# Recognition of SdhE by an antibody Fv

A tryptophan surrounded by arginines and a lysine marked this site on SdhE, an FAD assembly factor from Pseudomonadota.

Target sequence: MSEIDPIEKKRIRWRSRRGLLELDLVLTRFLETRYDALTPAEFAAYTRLLELPDTDFLDLVNGKADTEDAELAPIVAMLRSV

Starting Fv: VH: QVQLVQSGAEVKKPGASVKVSCKGSGYNFTGYYMHWVRQAPGQRLEWIGEILPSRGSKRYNQKFKGRVTLTVDISASTAYMELSSLRSEDTAVYYCAREDIEDFTLDIWGQGTLVTVSS VL: DVVMTQSPLSLPVTPGEPASISCRSSQSLVDSDGDYYLNWYLQKPGQSPQLLIYGASNRASGVPDRFSGSGSGTDFTLKISRVEAEDVGVYYCMQDEHFPATFGQGTKVEIK

Predicted complex (target, then binder):
Amino acid sequence: MSEIDPIEKKRIRWRSRRGLLELDLVLTRFLETRYDALTPAEFAAYTRLLELPDTDFLDLVNGKADTEDAELAPIVAMLRSV
Amino acid sequence: QVQLVQSGAEVKKPGASVKVSCKGSGYNFTGYYMHWVRQAPGQRLEWIGEILPSRGSKRYNQKFKGRVTLTVDISASTAYMELSSLRSEDTAVYYCAREDIEDFTLDIWGQGTLVTVSS
Amino acid sequence: DVVMTQSPLSLPVTPGEPASISCRSSQSLVDSDGDYYLNWYLQKPGQSPQLLIYGASNRASGVPDRFSGSGSGTDFTLKISRVEAEDVGVYYCMQDEHFPATFGQGTKVEIK
């Protein structure tokens, strides 16, 4: 996919609200600062992260766990820097 | 004609589990999020969770943490909601509802499945 | 969770007269794009809920133009310009801006 579908981008933004306070604070900052500029590859990786259980996702974001997946690692680093 | 047809009423004892099915027809089942909502007698509607059949992507209301599981059988165009460790407070009508792809509203609802939890 | 508060909870009406239902949220329902995630549903007796209004003011397909929605921020209103007998049931507002989605208590509209 060479372009991000605008409907999918709005849908994924809407689904970035998870109901876990610490995670939601990070994702809110990410949506405000980095989300609009994601490349298609970065967007796809972010979408994959949203499929994780929220506690696993939070552990990646706060550094309690790391990923060995080369596609996810850059987006995890981005989320840690917001 | 887009239609969601749910499984029939269930009577369960506290501590048991229930699995409600929701069969979609007349649309591309895998492309639409399926939501689950319940309504206890005389109470407001309560959102349970959602699943996207094509990816298995899910979100759950934390109120049901650890007790609800959403699954799909794509070949049967059927979504399932399983609620475990049932309590009398779980007595309700359970609905499946399809999310519209463009405005994200719940545009098509199943007929509802009454689950009664009594000792 | 965002608390949705409806007023009144019971609304007896005379056919042909207007009706108005208020919905207030404990948090703003506008997203960063200026879209409102406030919907209205009608549950007729013995039926599943049906969508009436989405985005605070947009009528769903097939909904008569006597139904209108308005409001912004935390205060929203559903109006029925001339109530008909088929409009009886419980009206719910729903927010979907904040996770999890939450519904109001419902307003029971009935013919007096």

Numbering runs sequentially along each chain. Target Trp14 shared a helix with Lys10, Arg11, Arg13 and Arg15, and a loop bearing Arg17, Arg18 and Gly19 followed. The starting Fv met this basic surface with carboxylates from both chains, while heavy CDR2 reached target Glu51. All structures and effects described here came from computational prediction of the interface, not from measurement.

## 1. Heavy 101 and 104, light 33

Heavy Ile101Tyr and Phe104Met with light Asp33Glu improved predicted binding. In heavy CDR3, Tyr101 kept the backbone hydrogen bond to target Arg11, added packing against Ile7, Glu8 and Arg11, and hydrogen-bonded to Glu8. Heavy Met104 reached target Trp14 as well as Lys10 and Arg11. In light CDR1, the longer Glu33 gained a salt bridge to target Arg13, despite lying near Asp36. Any of these may have helped, and the variant became the parent.

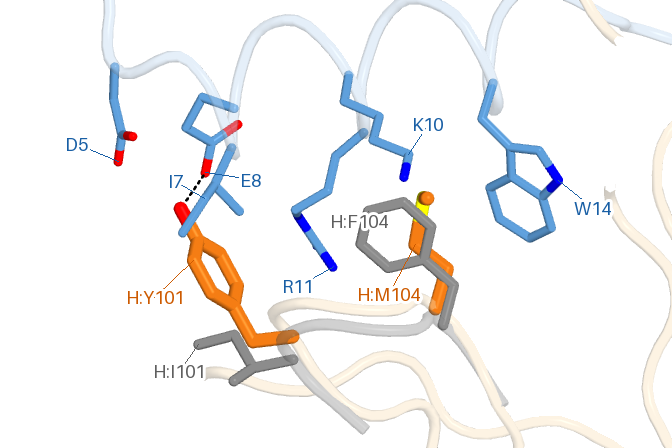
Heavy Ile101Tyr and Phe104Met near target Glu8, Arg11 and Trp14, with old side chains gray, new ones orange and target residues blue. Dashes in these pictures mark polar contacts in a single prediction; a bond that most other predictions lack is treated as absent in the text.

## 2. Heavy 33, 59, 100 and 102

Heavy Tyr33Arg, Arg59Ser, Asp100Gly and Glu102Leu were together computed to be strongly unfavorable. In the parent, heavy Tyr33 lay against target Arg15, heavy Arg59 bonded to the target Arg17 backbone, and heavy Glu102 touched target Ile7. The variant could not be placed reliably, so repulsion between the new arginine and target Arg15 remained a conjecture.

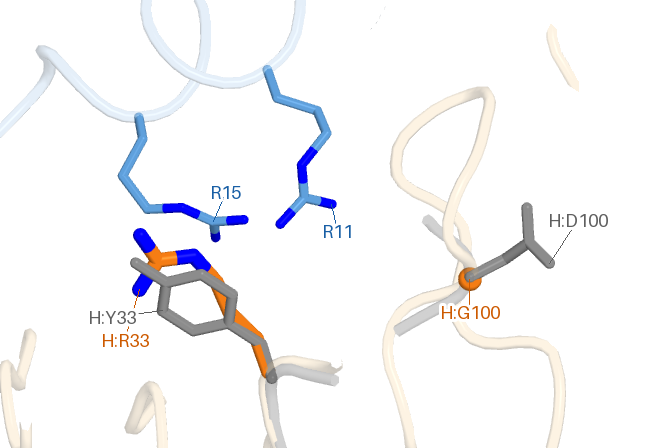
Heavy Tyr33Arg and Asp100Gly, laid onto the parent's pose beside target Arg11 and Arg15.

## 3. Heavy 50 and 99, light 33 and 99

With heavy Glu50Trp and Glu99Leu and light Glu33Gln and Phe99Tyr, predicted binding was greatly reduced. The three glutamates had formed salt bridges to target Arg11, Arg13 and Arg15, and the phenylalanine had rested on the target loop. No dependable complex emerged, plausibly because the arginines lost their countercharges.

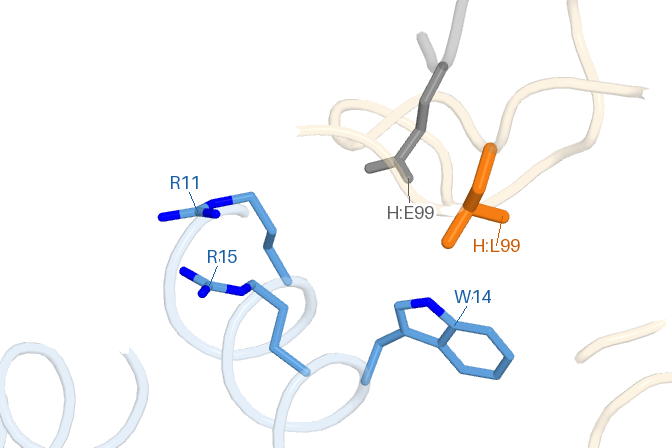
Heavy Glu99Leu with target Arg11, Trp14 and Arg15.

## 4. Heavy 99 and 101, light 32 and 96

Heavy Glu99Ile and Tyr101Lys, combined with light Ser32Ile and Asp96Thr, sharply reduced predicted binding. Heavy Glu99 had bridged target Arg11 and Arg15, and light Asp96 had contacted target Trp14. The new geometry was uncertain, but removing two acids and adding a lysine probably suited the basic helix poorly.

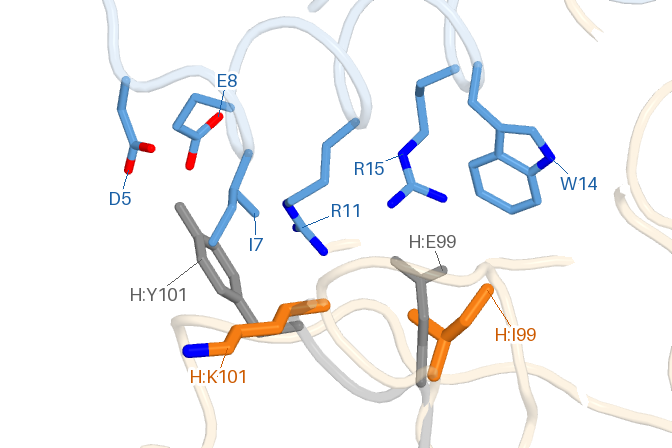
Heavy Tyr101Lys and Glu99Ile, superimposed on the parent's pose near target Glu8, Arg11 and Arg15.

## 5. Heavy 55, light 97

The pair heavy Arg55Ser and light Glu97Gln was computed to be favorable. Heavy position 55 gave up its salt bridge to target Glu51, while nearby heavy Ser57 gained packing on that residue and a hydrogen bond to its backbone. In light CDR3, Gln97 exchanged a salt bridge with target Arg17 for hydrogen bonding and packing. Closer fit may have outweighed the lost ion pairs. This variant became the parent.

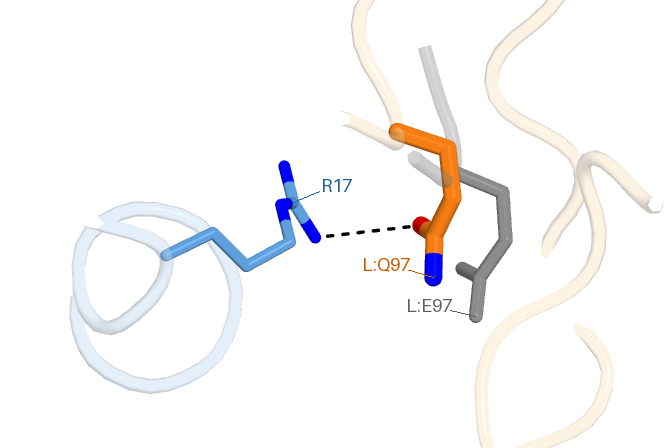
Light Glu97Gln beside target Arg17.

## 6. Heavy 99, light 33 and 99

Heavy Glu99Asp with light Glu33Asp and Phe99Ala was computed to be highly unfavorable. No trustworthy arrangement was found, although charge was conserved. The shorter acids may have fallen short of target Arg11, Arg13 and Arg15, and alanine lacked the ring that had covered target Arg18 and Gly19.

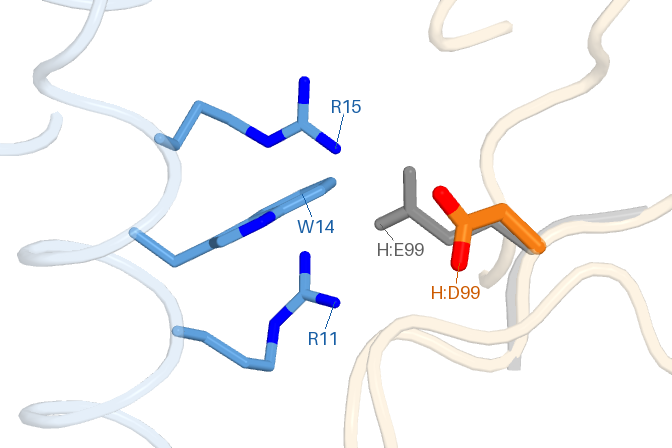
Heavy Glu99Asp, laid onto the parent's pose with target Arg11, Trp14 and Arg15.

## 7. Heavy 33 and 59, light 33 and 96

After heavy Tyr33Asp and Arg59Tyr and light Glu33Trp and Asp96Phe, predicted binding was much reduced. The light-chain acids had engaged target Arg13 and Trp14, and the heavy-chain residues had met target Arg15 and Arg17. The new aromatic groups may have crowded the interface, but no reliable model showed this.

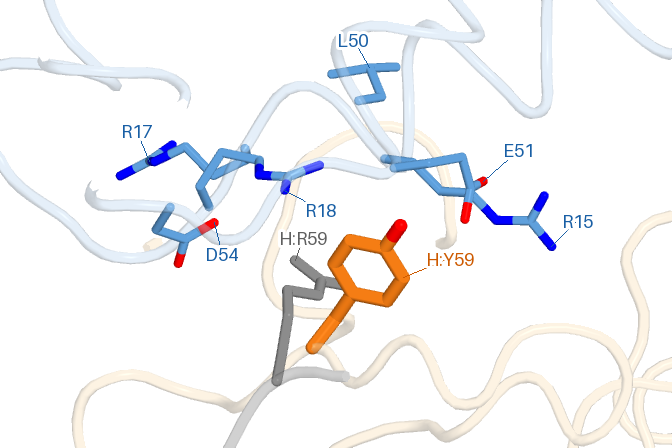
Heavy Arg59Tyr among target Arg15, Arg17, Arg18 and Asp54.

## 8. Heavy 33, 52 and 101, light 37

Heavy Tyr33Lys, Leu52Gln and Tyr101His with light Tyr37Ala reduced predicted binding severely. All three tyrosines had lain against the target helix, light Tyr37 on target Trp14. The variant's placement was unresolved; lost aromatic surface and a positive charge near target Arg15 were both possible causes.

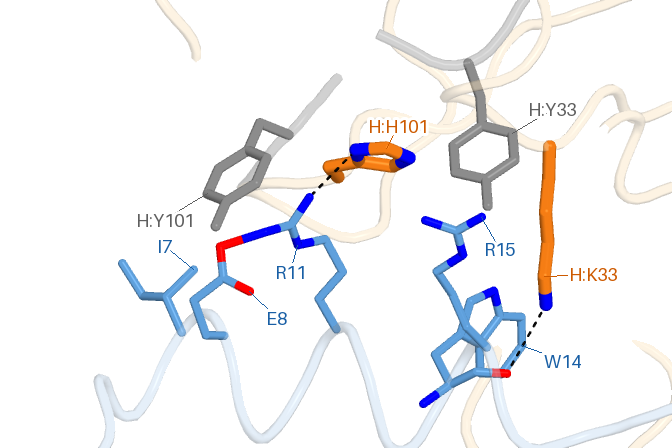
Heavy Tyr101His and Tyr33Lys near target Glu8, Arg11 and Arg15.

## 9. Heavy 59, light 99

Heavy Arg59Lys and light Phe99Trp left predicted binding essentially unchanged. The lysine bonded to the backbone of target Arg18 instead of Arg17 and paired with target Asp54, though it remained near the charge of Arg18. Tryptophan covered target Arg18 and Gly19 as phenylalanine had. The pair appeared tolerated but was not carried forward.

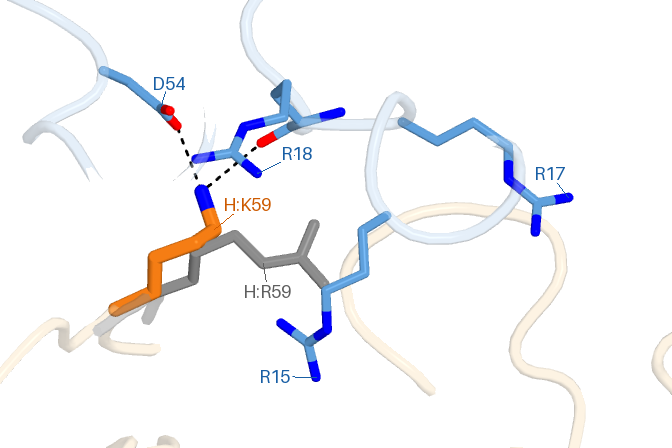
Heavy Arg59Lys with target Arg17, Arg18 and Asp54.

## 10. Heavy 33, light 35 and 37

The variant carrying heavy Tyr33Phe and light Asp35Tyr and Tyr37Arg was computed to be strongly unfavorable. Heavy Phe33 still met target Arg15, and light Arg37 still met target Trp14. Light position 35, however, lost its salt bridge to target Lys10. A more positive light CDR1 probably matched the helix less well.

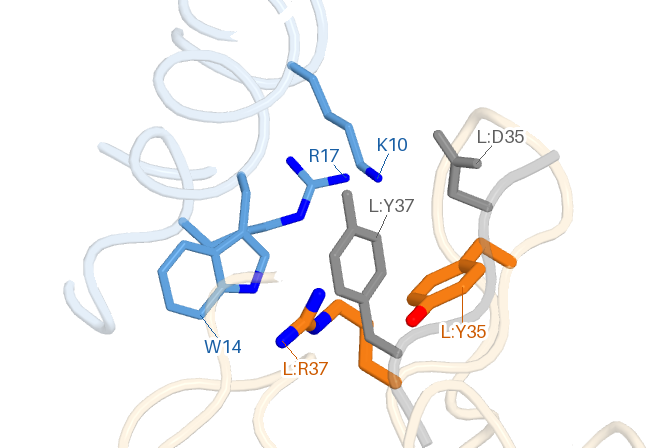
Light Tyr37Arg and Asp35Tyr near target Lys10 and Trp14.

## 11. Heavy 57 and 101, light 58 and 96

Heavy Ser57Ala and Tyr101Glu with light Asn58Asp and Asp96Ser greatly reduced predicted binding. Heavy Ala57 lost contact with target Glu51. Heavy Glu101 kept only the backbone bond to target Arg11, giving up Ile7 and Glu8. Light Ser96 preserved the contacts with target Trp14, and light position 58 stayed out of contact, making the heavy-chain losses the likelier cause.

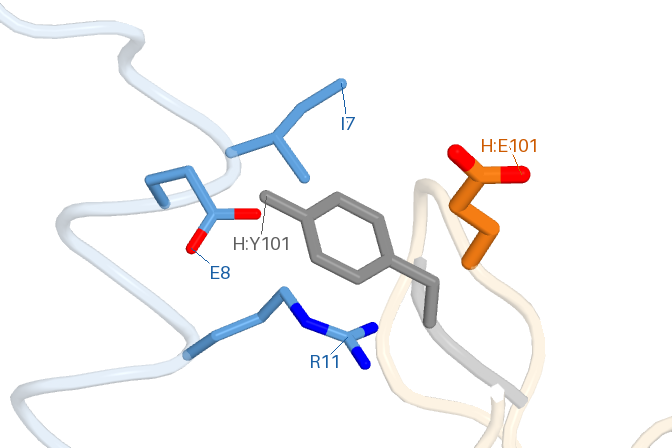
Heavy Tyr101Glu beside target Ile7, Glu8 and Arg11.

## 12. Heavy 50, light 32 and 37

Together, heavy Glu50Asn and light Ser32Phe and Tyr37Phe were computed to be very unfavorable. Light Phe32 gained packing on target Arg13 and Leu31, and light Phe37 stayed on target Trp14. Neutral heavy Asn50 lost the salt bridge to target Arg15, a loss that may have outweighed the added surface.

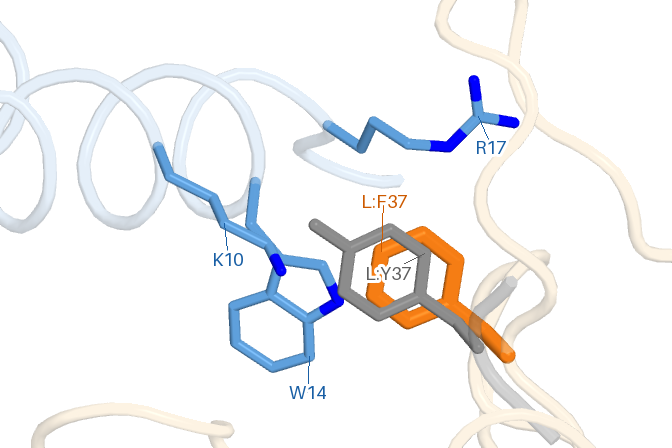
Light Tyr37Phe with target Lys10, Trp14 and Arg17.

## 13. Heavy 33, light 37

With heavy Tyr33Phe and light Tyr37Asn, predicted binding was sharply reduced. Heavy Phe33 remained against target Arg15, but light Asn37 and heavy Glu99 no longer touched target Trp14. Uncovering the indole was a likely cost, although the missing hydroxyl at heavy position 33 could also have mattered.

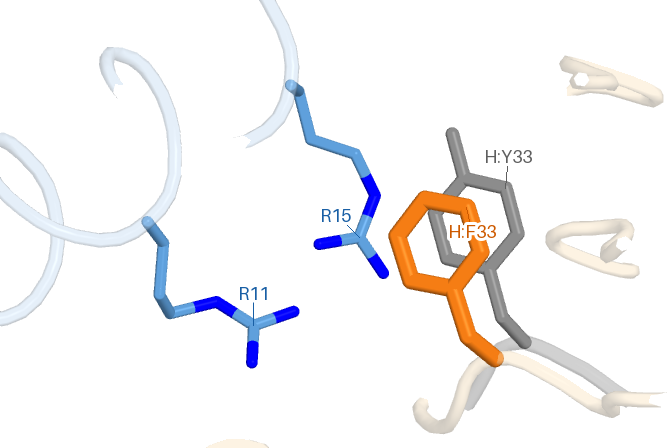
Heavy Tyr33Phe near target Arg11 and Arg15.

## 14. Heavy 33, 101 and 104

The heavy-chain replacements Tyr33Gln, Tyr101Gln and Met104Ile were computed to be highly unfavorable. The parent's residues had lined the target helix from Ile7 to Arg15. Glutamine lacks a broad ring and isoleucine is less pliable than methionine, so packing may have suffered, but the model was too uncertain to tell.

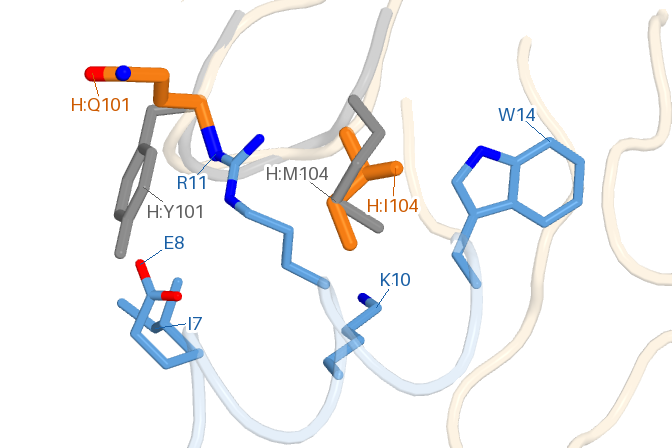
Heavy Met104Ile and Tyr101Gln with target Ile7, Lys10, Arg11 and Trp14.

## 15. Heavy 101 and 104, light 33

Heavy Tyr101Ile and Met104Phe with light Glu33Asp, all returns to starting residues, greatly reduced predicted binding. The Fv sat differently: heavy Ile101 made only a backbone hydrogen bond to target Lys10, and light Asp33 paired with target Arg17 instead of Arg13. Heavy Phe104 kept methionine's partners. This supported the first variant's replacements as a group without separating them.

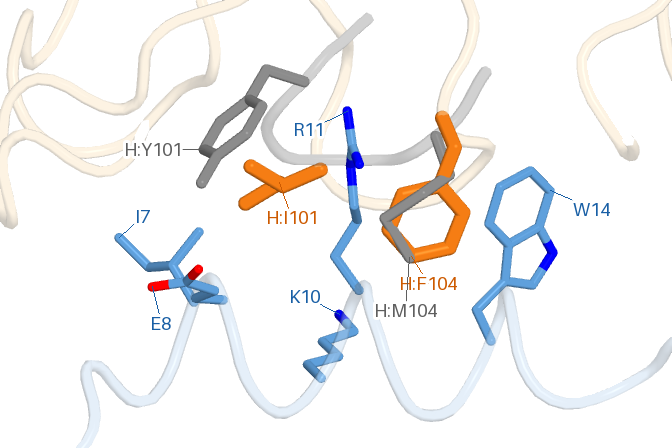
Heavy Met104Phe and Tyr101Ile near target Glu8, Lys10, Arg11 and Trp14.

## 16. Heavy 33, 52 and 58, light 101

Heavy Tyr33Trp, Leu52Lys and Lys58Ala with light Ala101Asp improved predicted binding. Heavy Trp33 kept a ring against target Arg15. Where leucine had only grazed target Glu51, heavy Lys52 packed against it and formed a salt bridge, and heavy Ser55 added a hydrogen bond. Heavy Ala58 and light Asp101 made no persistent contact, and light Gln97 released target Arg17. The new ion pair and larger ring were plausible contributors, and all four replacements were kept.

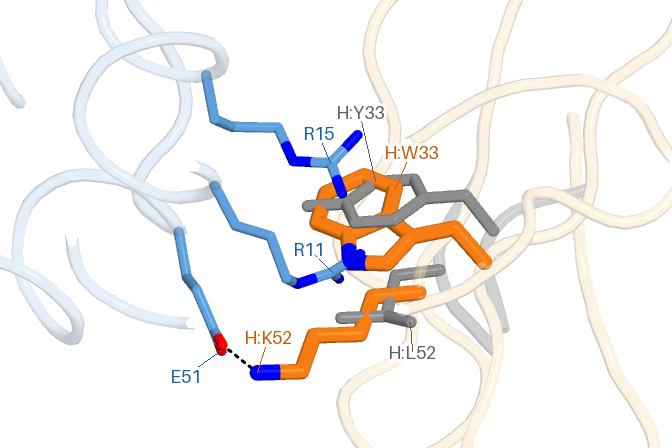
Heavy Tyr33Trp and Leu52Lys with target Arg11, Arg15 and Glu51.

## What the predictions favored

Variant 16, which also carried the replacements of variants 1 and 5, was the best overall. Its interface was confidently modelled, and predicted binding was greatly improved over the start.

Final Fv: VH: QVQLVQSGAEVKKPGASVKVSCKGSGYNFTGYWMHWVRQAPGQRLEWIGEIKPSSGSARYNQKFKGRVTLTVDISASTAYMELSSLRSEDTAVYYCAREDYEDMTLDIWGQGTLVTVSS VL: DVVMTQSPLSLPVTPGEPASISCRSSQSLVDSEGDYYLNWYLQKPGQSPQLLIYGASNRASGVPDRFSGSGSGTDFTLKISRVEAEDVGVYYCMQDQHFPDTFGQGTKVEIK

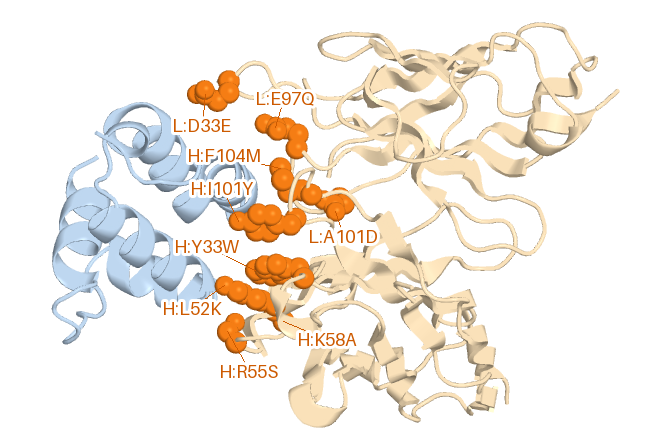
The whole final complex, with the target pale blue, the binder pale orange and side chains that differ from the start as orange spheres.

The predictions favored acids with enough reach for the basic helix: glutamates at heavy 50 and 99 for target Arg15, the latter also serving Arg11, light Glu33 for target Arg13, and light Asp35 for target Lys10. They also favored broad packing, with heavy Trp33 or Tyr33 on target Arg15, heavy Tyr101 along target Ile7, Glu8 and Arg11, and heavy Met104 with light Tyr37 and Asp96 around target Trp14. An aromatic ring at light 99 suited the target loop, while acidic target Glu51 was best met by heavy Lys52 and serines at heavy 55 and 57.

They disfavored variants that neutralized or shortened the helix-facing acids, stripped away the rings, or added positive charge against the helix. Because every variant combined replacements, these preferences were firmer for the pattern than for any single position.